Fitting a nanobody to an acidic face of a YbjN domain-containing protein

A surface that mixes carboxylates with hydrophobic side chains poses a chemical problem: a binder must cover the nonpolar parts without leaving nearby charges stripped of water and unpaired. The site considered here, on a YbjN domain-containing protein from Paracoccaceae, is of this kind, with aliphatic, aromatic and polar residues on its strands and largely acidic loops around them. All structures and binding effects described here are predicted by computation, and none has been measured.

Target sequence: MTRLALFALPFALLTTATLAQDAAPPAQLGTDPGAILEVARGFGAAQMEAADRAGRPLVTGMLNGTRYGVLMYGCDEGDGCDSVQFFATFSESGSTLEFLNQWNADKRFGSAYLQEDGDVILHYSTSIRYGVNQRNFEDTFDVWQVTLNQFVNRLSGLPDDAAR

Starting nanobody: EVQLVESGGGLVQAGGFLRLSCELRGSTSKDAAMAWFRQAPGKEREFVAGMSYSPDYAEFVKGRFTISRDNAKSTVYLQMSSLKPEDTAIYFCARISLSLDITLPALASYWGRGTQVTVSS

Predicted complex (target, then binder):
Amino acid sequence: MTRLALFALPFALLTTATLAQDAAPPAQLGTDPGAILEVARGFGAAQMEAADRAGRPLVTGMLNGTRYGVLMYGCDEGDGCDSVQFFATFSESGSTLEFLNQWNADKRFGSAYLQEDGDVILHYSTSIRYGVNQRNFEDTFDVWQVTLNQFVNRLSGLPDDAAR
Amino acid sequence: EVQLVESGGGLVQAGGFLRLSCELRGSTSKDAAMAWFRQAPGKEREFVAGMSYSPDYAEFVKGRFTISRDNAKSTVYLQMSSLKPEDTAIYFCARISLSLDITLPALASYWGRGTQVTVSS
Repeated sequence: MTRLALFALPFALLTTATLAQDAAPPAQLGTDPGAILEVARGFGAAQMEAADRAGRPLVTGMLNGTRYGVLMYGCDEGDGCDSVQFFATFSESGSTLEFLNQWNADKRFGSAYLQEDGDVILHYSTSIRYGVNQRNFEDTFDVWQVTLNQFVNRLSGLPDDAAR
Repeated sequence: EVQLVESGGGLVQAGGFLRLSCELRGSTSKDAAMAWFRQAPGKEREFVAGMSYSPDYAEFVKGRFTISRDNAKSTVYLQMSSLKPEDTAIYFCARISLSLDITLPALASYWGRGTQVTVSS
């Protein structure tokens, strides 16, 4: 004689499964040269130059009175590009390998080197191969602007954060 | 002050020749990347010939123009032969900031004032 205690099972709760609606993906920057030019124009005067003989598009512009460029690599006939290189050139700067090595040791977002002809190149490259978040690329451009301004200040014997 | 001084332009008959010179003055640079560009009336400035590690030429001048350098004089020369009326232009010398691509005028750090070349038919 086994007494089974009947426990009353609670009512099955009807759970309404609400499918989470995926948010629209963040805006993506197109990897085409025109999209990159549009971002550049948000920071200062900029223009598209003729492509080089390798077919690499070039944007040139001005940031705080300093000329710079954006070379674009791995582009398909004015379509998407794989990477960008920000650069600026400085002739007759009188800079030395020791000075440039100290800059490279101090900074994470731009390296400088001395060409065989004595010109100094400041540059920064990043991949954009699969597209980038629009705000992230705008921030990359802002980082370039800050880096360029700091380098010009240091070449001029000023504190890196000196107002221009 | 860095200057580029062109010379050697002038009037010449078709099939003739000229030698252009460009002296880089006021620079401590050696072996600076230098190039010749030209601009005809109503046209964009176009690459003609350049010298970085080696000579480089636009297709429309290959076999007719020769670029050379005298580093002791900080001078590049453009020997122009078999000149055609379509070679008529102002020829500009430029110092190029990024030596890996001397064909882009946007990469010039300094420009000369230009020298006129006129080829009559």

In the starting model, the binder's CDR1 hydrogen-bonds to target E92 and D117, while CDR2 meets target E116 and R53. CDR3 supplies salt bridges through R95 and D101, and nonpolar contact through L107. This design is the first current lead. Residues belong to the binder unless marked as the target's.

1. R95->G with I96->S underperforms the current lead in silico. R95 forms salt bridges with target D117 and D119, which I96 only grazes. The variant cannot be placed reliably on the target. Losing a positive charge beside two carboxylates is a plausible cause, although either mutation could also loosen the base of CDR3.

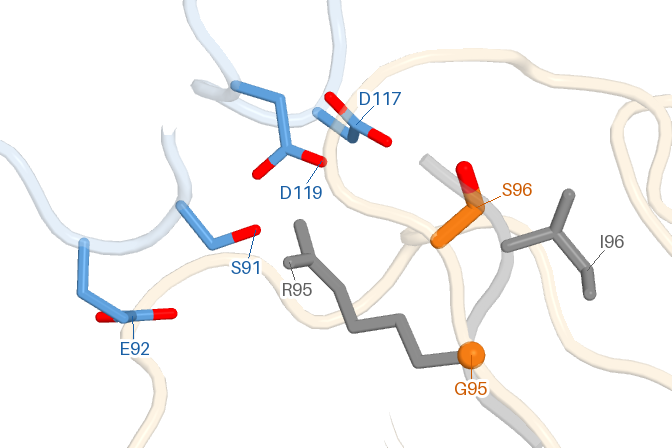
R95->G and I96->S, overlaid on the earlier pose near target D117 and D119, with old side chains gray, new ones orange and target residues blue. These views use one predicted model apiece and draw its polar contacts as dashes; only those that persist from model to model count as bonds in the text.

2. For D31->E with Y53->W, predicted affinity is lower. In the current lead, Y53 rests against target E116 and D31 makes marginal contact with target D117. Both replacements are larger and may fit this acidic loop poorly, but there is no dependable model of the variant to confirm it.

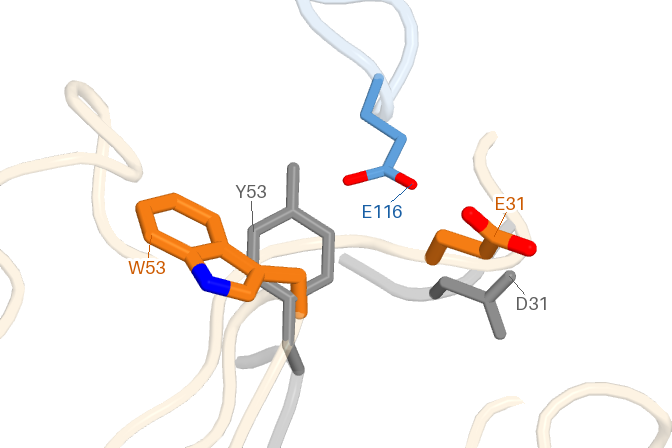
Y53->W and D31->E, shown with target E116.

3. The combination of S99->R and A106->L is computed to be unfavorable. A106 lies against target E49, its backbone hydrogen-bonded to target R67, while S99 brushes target Q115. The variant's binding geometry is uncertain, so crowding at these small residues is only a possible explanation.

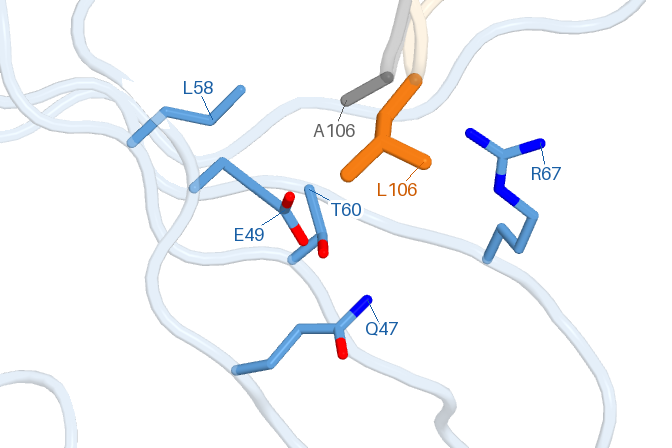
A106->L among target E49, L58, T60 and R67.

4. A33->Y and S97->Q together have a negative predicted effect. S97 hydrogen-bonds to target T89 and, through its backbone, to target Q115, whereas A33 scarcely reaches target D117. Bulkier side chains might disturb this close approach, but no trustworthy complex emerges to show how.

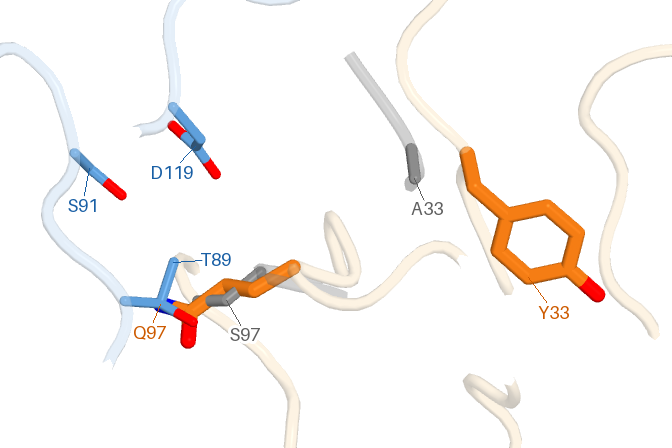
S97->Q and A33->Y with target T89, S91 and D119.

5. Pairing L107->I with S109->G lowers predicted affinity. L107 sits against target L58 and F87, and S109 lightly touches target S91. The new contacts are unresolved. Isoleucine branches nearer the backbone and may fit the patch less well, or glycine may make the loop too flexible.

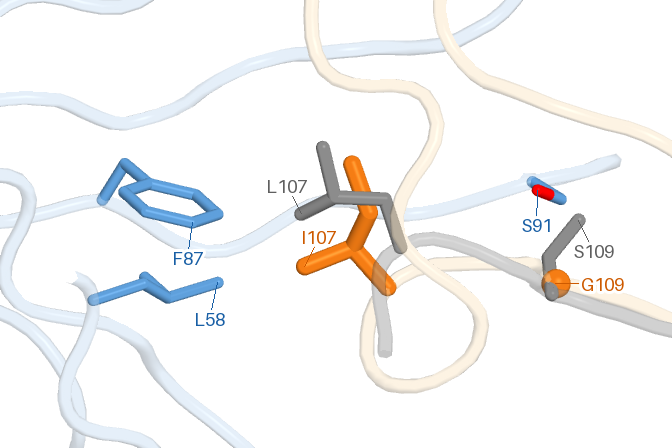
L107->I and S109->G with target L58, F87 and S91.

6. The variant carrying G26->H and T28->V underperforms in silico. G26 has no stable partner, and T28 hydrogen-bonds to target E92 through its backbone, as valine could in principle also do. With no reliable placement for the variant, the contacts leave this result unexplained.

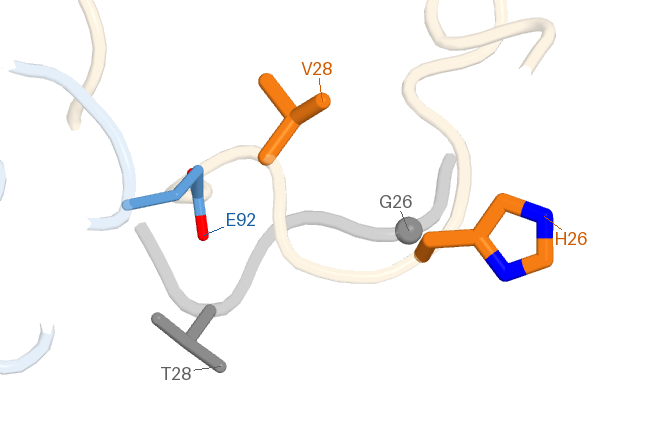
T28->V and G26->H, overlaid on the earlier pose near target E92.

7. With I96->V and S109->N, predicted affinity is far higher. Where S109 only skims target S91, N109 hydrogen-bonds to target T89 and S91. V96 has no persistent contact. Elsewhere, L98 settles against target D117 and L100 against target F87 and T89, while S97 loses contacts with target T89 and Q115, and D101 its salt bridge to target R56. The amide's longer reach plausibly helps reseat CDR3, though valine may contribute by shaping the loop. Both mutations are carried forward.

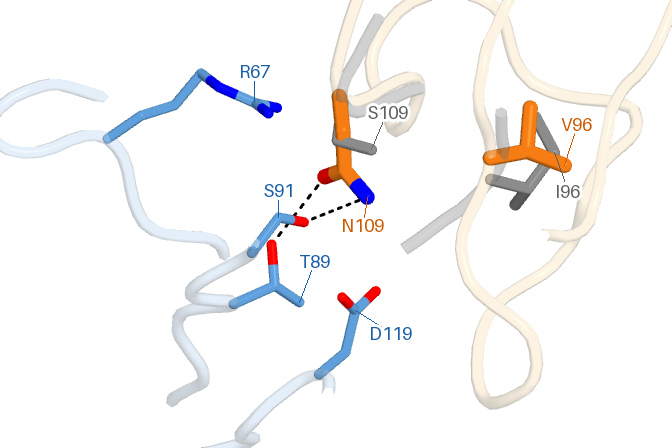
S109->N and I96->V with target R67, T89, S91 and D119.

8. T28->D plus L104->F is computed to be strongly unfavorable. T28, which now makes both backbone and side-chain hydrogen bonds to target E92, gives way to a carboxylate that hardly touches it. F104 keeps leucine's contact with target D52 and adds target A51 and L58, but D101 loses contacts with target R53. The added nonpolar contact apparently fails to offset these losses.

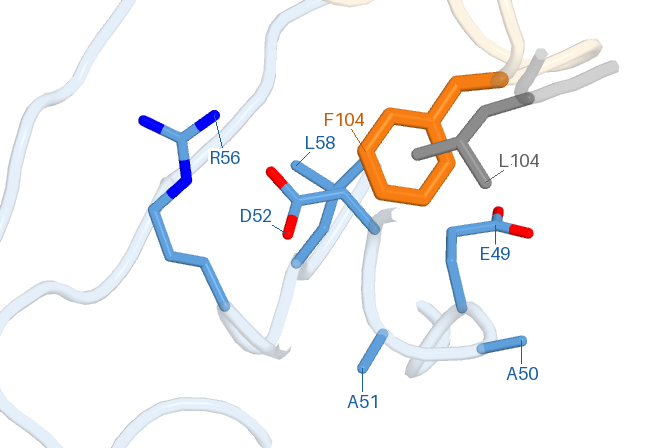
L104->F beside target A51, D52 and L58.

9. M34->L with L100->F outperforms the current lead in silico. L100 touches target F87 and T89, whereas F100 lies against target L71, F87 and I121, a hydrophobic cluster well suited to an aromatic ring. L98 also gains contact with target Q115, although some hydrogen bonds disappear, including that from N109 to target T89. Position 34 has no lasting target contact either way, but an indirect contribution remains possible. The variant becomes the current lead.

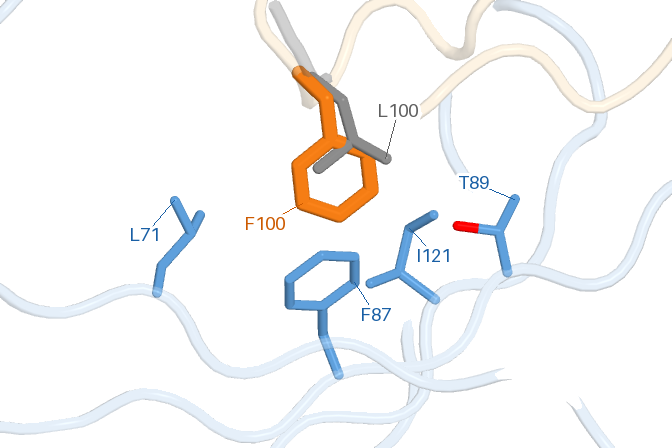
L100->F with target L71, F87, T89 and I121.

10. The predicted effect of F100->W with L104->V is positive. Tryptophan retains the contacts with target L71, F87 and I121 and adds a hydrogen bond to target T89, which a phenyl ring cannot provide. V104 keeps target D52 but gives up target A50 and A51. The indole's combination of nonpolar surface and an NH donor may explain the gain, though its share is not isolated. Both mutations join the current lead.

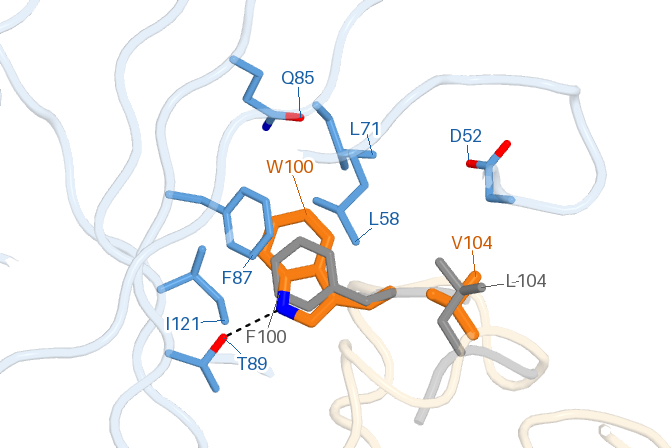
F100->W and L104->V with target D52, L71, F87, T89 and I121.

11. Introducing S29->K and Y110->N gives lower predicted affinity. K29 leans against target D117 without forming a salt bridge, and serine's hydrogen bond to that residue's backbone is lost. N110 gives up the tyrosine's contact with target S91. Either loss could account for the result, and the current lead stands.

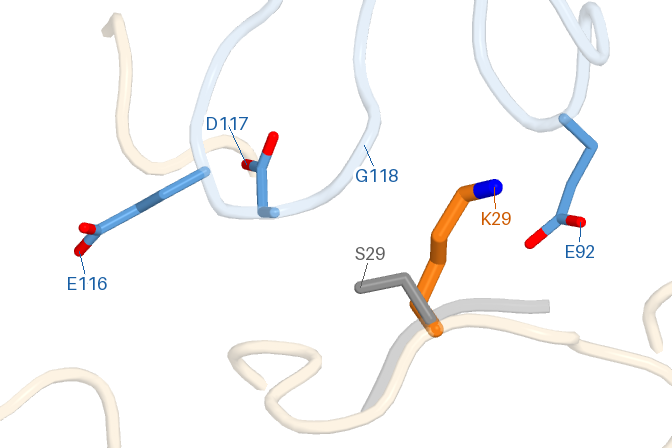
S29->K near target E92, E116 and D117.

12. S29->D combined with S97->Y underperforms in silico by a wide margin. Y97 extends serine's contact with target D119 to target T89, Q115 and I121, and hydrogen-bonds to target D119. However, D29 trades a hydrogen bond for a like-charge approach to target E116 and D117, and S27 and T28 lose hydrogen bonds to target E92. Repulsion and a disturbed CDR1 probably outweigh the added packing.

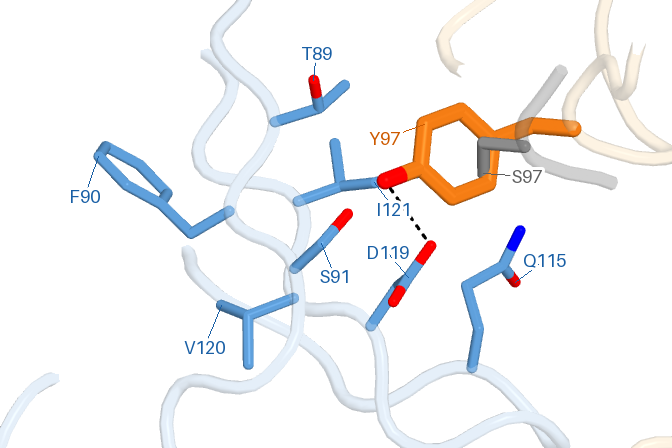
S97->Y among target T89, Q115, D119 and I121.

13. For D101->H and A106->K, the predicted effect is strongly negative. Although close to the like charge of target D52, D101 holds target R53 through a salt bridge and a hydrogen bond to its backbone. Histidine removes the negative charge, and lysine adds bulk and positive charge where A106 meets target E49 and R67. Either could be costly, but the variant's arrangement cannot be established.

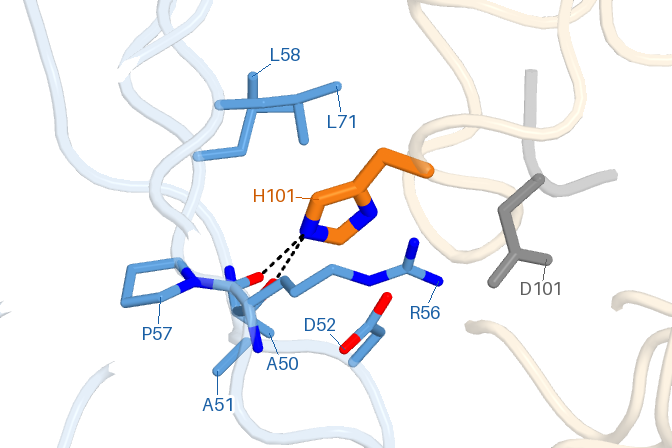
D101->H near target D52, R56 and L58.

14. Predicted affinity is much lower with S29->G and S97->N. N97 keeps serine's contact with target D119 and adds hydrogen bonds to target D117 and D119, but G29 loses the bond to the backbone of target D117. R95 also parts from target S91, and S99 from target I121. The S29 hydroxyl may help position CDR1, although asparagine could equally be unsettling CDR3.

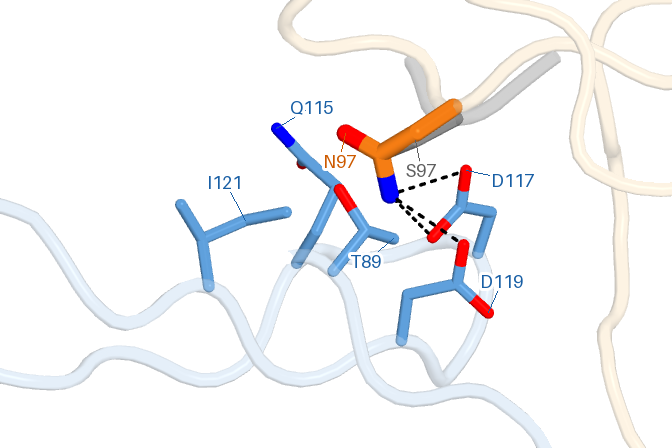
S97->N with target Q115, D117 and D119.

15. Together, S29->K and D101->R are computed to be highly unfavorable. The first removes the hydroxyl bonded to the backbone of target D117, and the second reverses the charge paired with target R53. No credible complex is obtained. The decline is larger than in trial 11, which also contains K29, suggesting a cost of charge reversal, though the accompanying mutations differ.

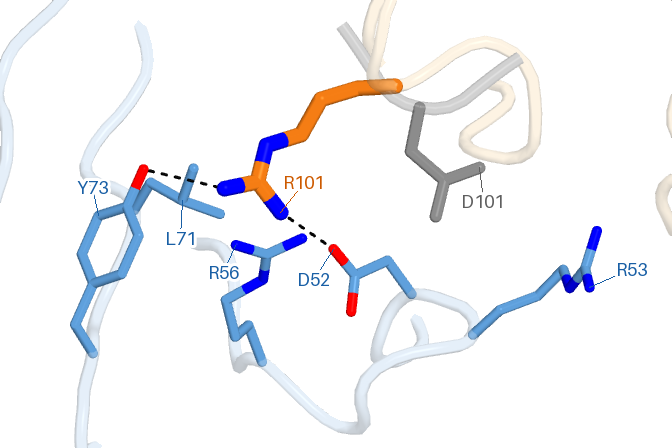
D101->R near target D52, R53 and R56.

16. G26->A with A108->T has a large negative predicted effect. G26 loses a faint contact with target E92 on mutation, as does A108 with target R67, and S97 no longer rests on target D119. These small changes do not explain the size of the effect, which may reflect strain in the loops.

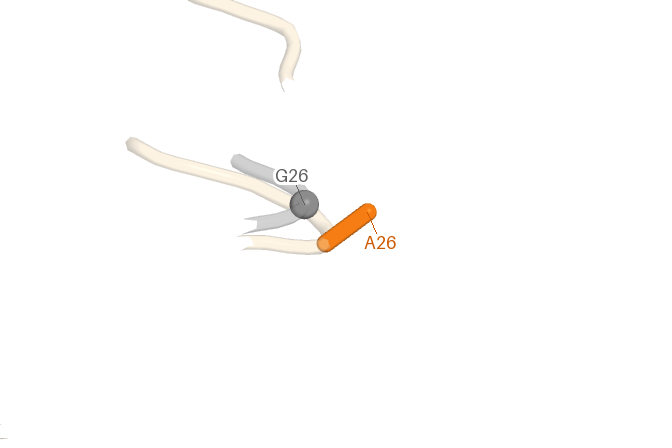
G26->A, with no target residue close enough to be drawn.

The best design overall is that of trial 10, which carries M34->L, I96->V, L100->W, L104->V and S109->N. Its predicted affinity is far higher than that of the starting nanobody, and its interface is modelled with confidence.

Final nanobody: EVQLVESGGGLVQAGGFLRLSCELRGSTSKDAALAWFRQAPGKEREFVAGMSYSPDYAEFVKGRFTISRDNAKSTVYLQMSSLKPEDTAIYFCARVSLSWDITVPALANYWGRGTQVTVSS

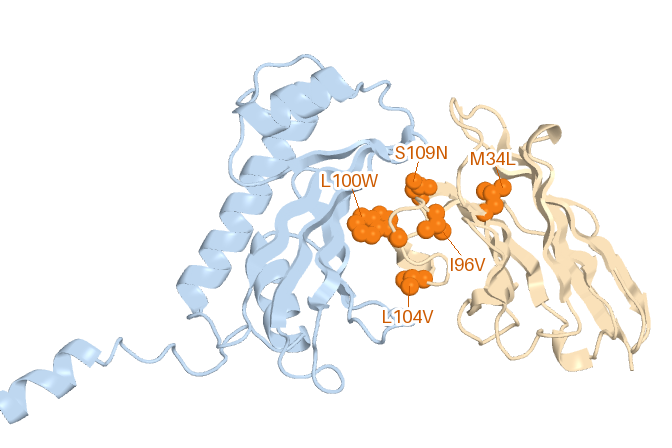
The final complex, with the target pale blue, the binder pale orange and side chains that differ from the start as orange spheres.

Against this target, the predictions favor a CDR3 that covers the hydrophobic strand residues while pairing with the polar groups around them. Position 100 is best served by an aromatic ring against target L71, F87 and I121, with tryptophan also bonding to target T89, and leucine at 107 covers target L58 and F87. Around this core, the favored design places N109 and Y110 at target S91, a positive R95 at target D119 and a negative D101 at target R53. In CDR1, small hydroxyl side chains at 27, 28 and 29 engage target E92 and the backbone of target D117, while Y53 of CDR2 meets target E116.

The predictions disfavor variants that add carboxylates at 28 or 29, remove the charge at 95 or 101, or enlarge the side chains at 26, 97, 104 or 106. Because every mutation is tested alongside another, these preferences are inferences about individual positions. Taken together, they favor new contacts that leave the CDR1 hydrogen bonds largely intact.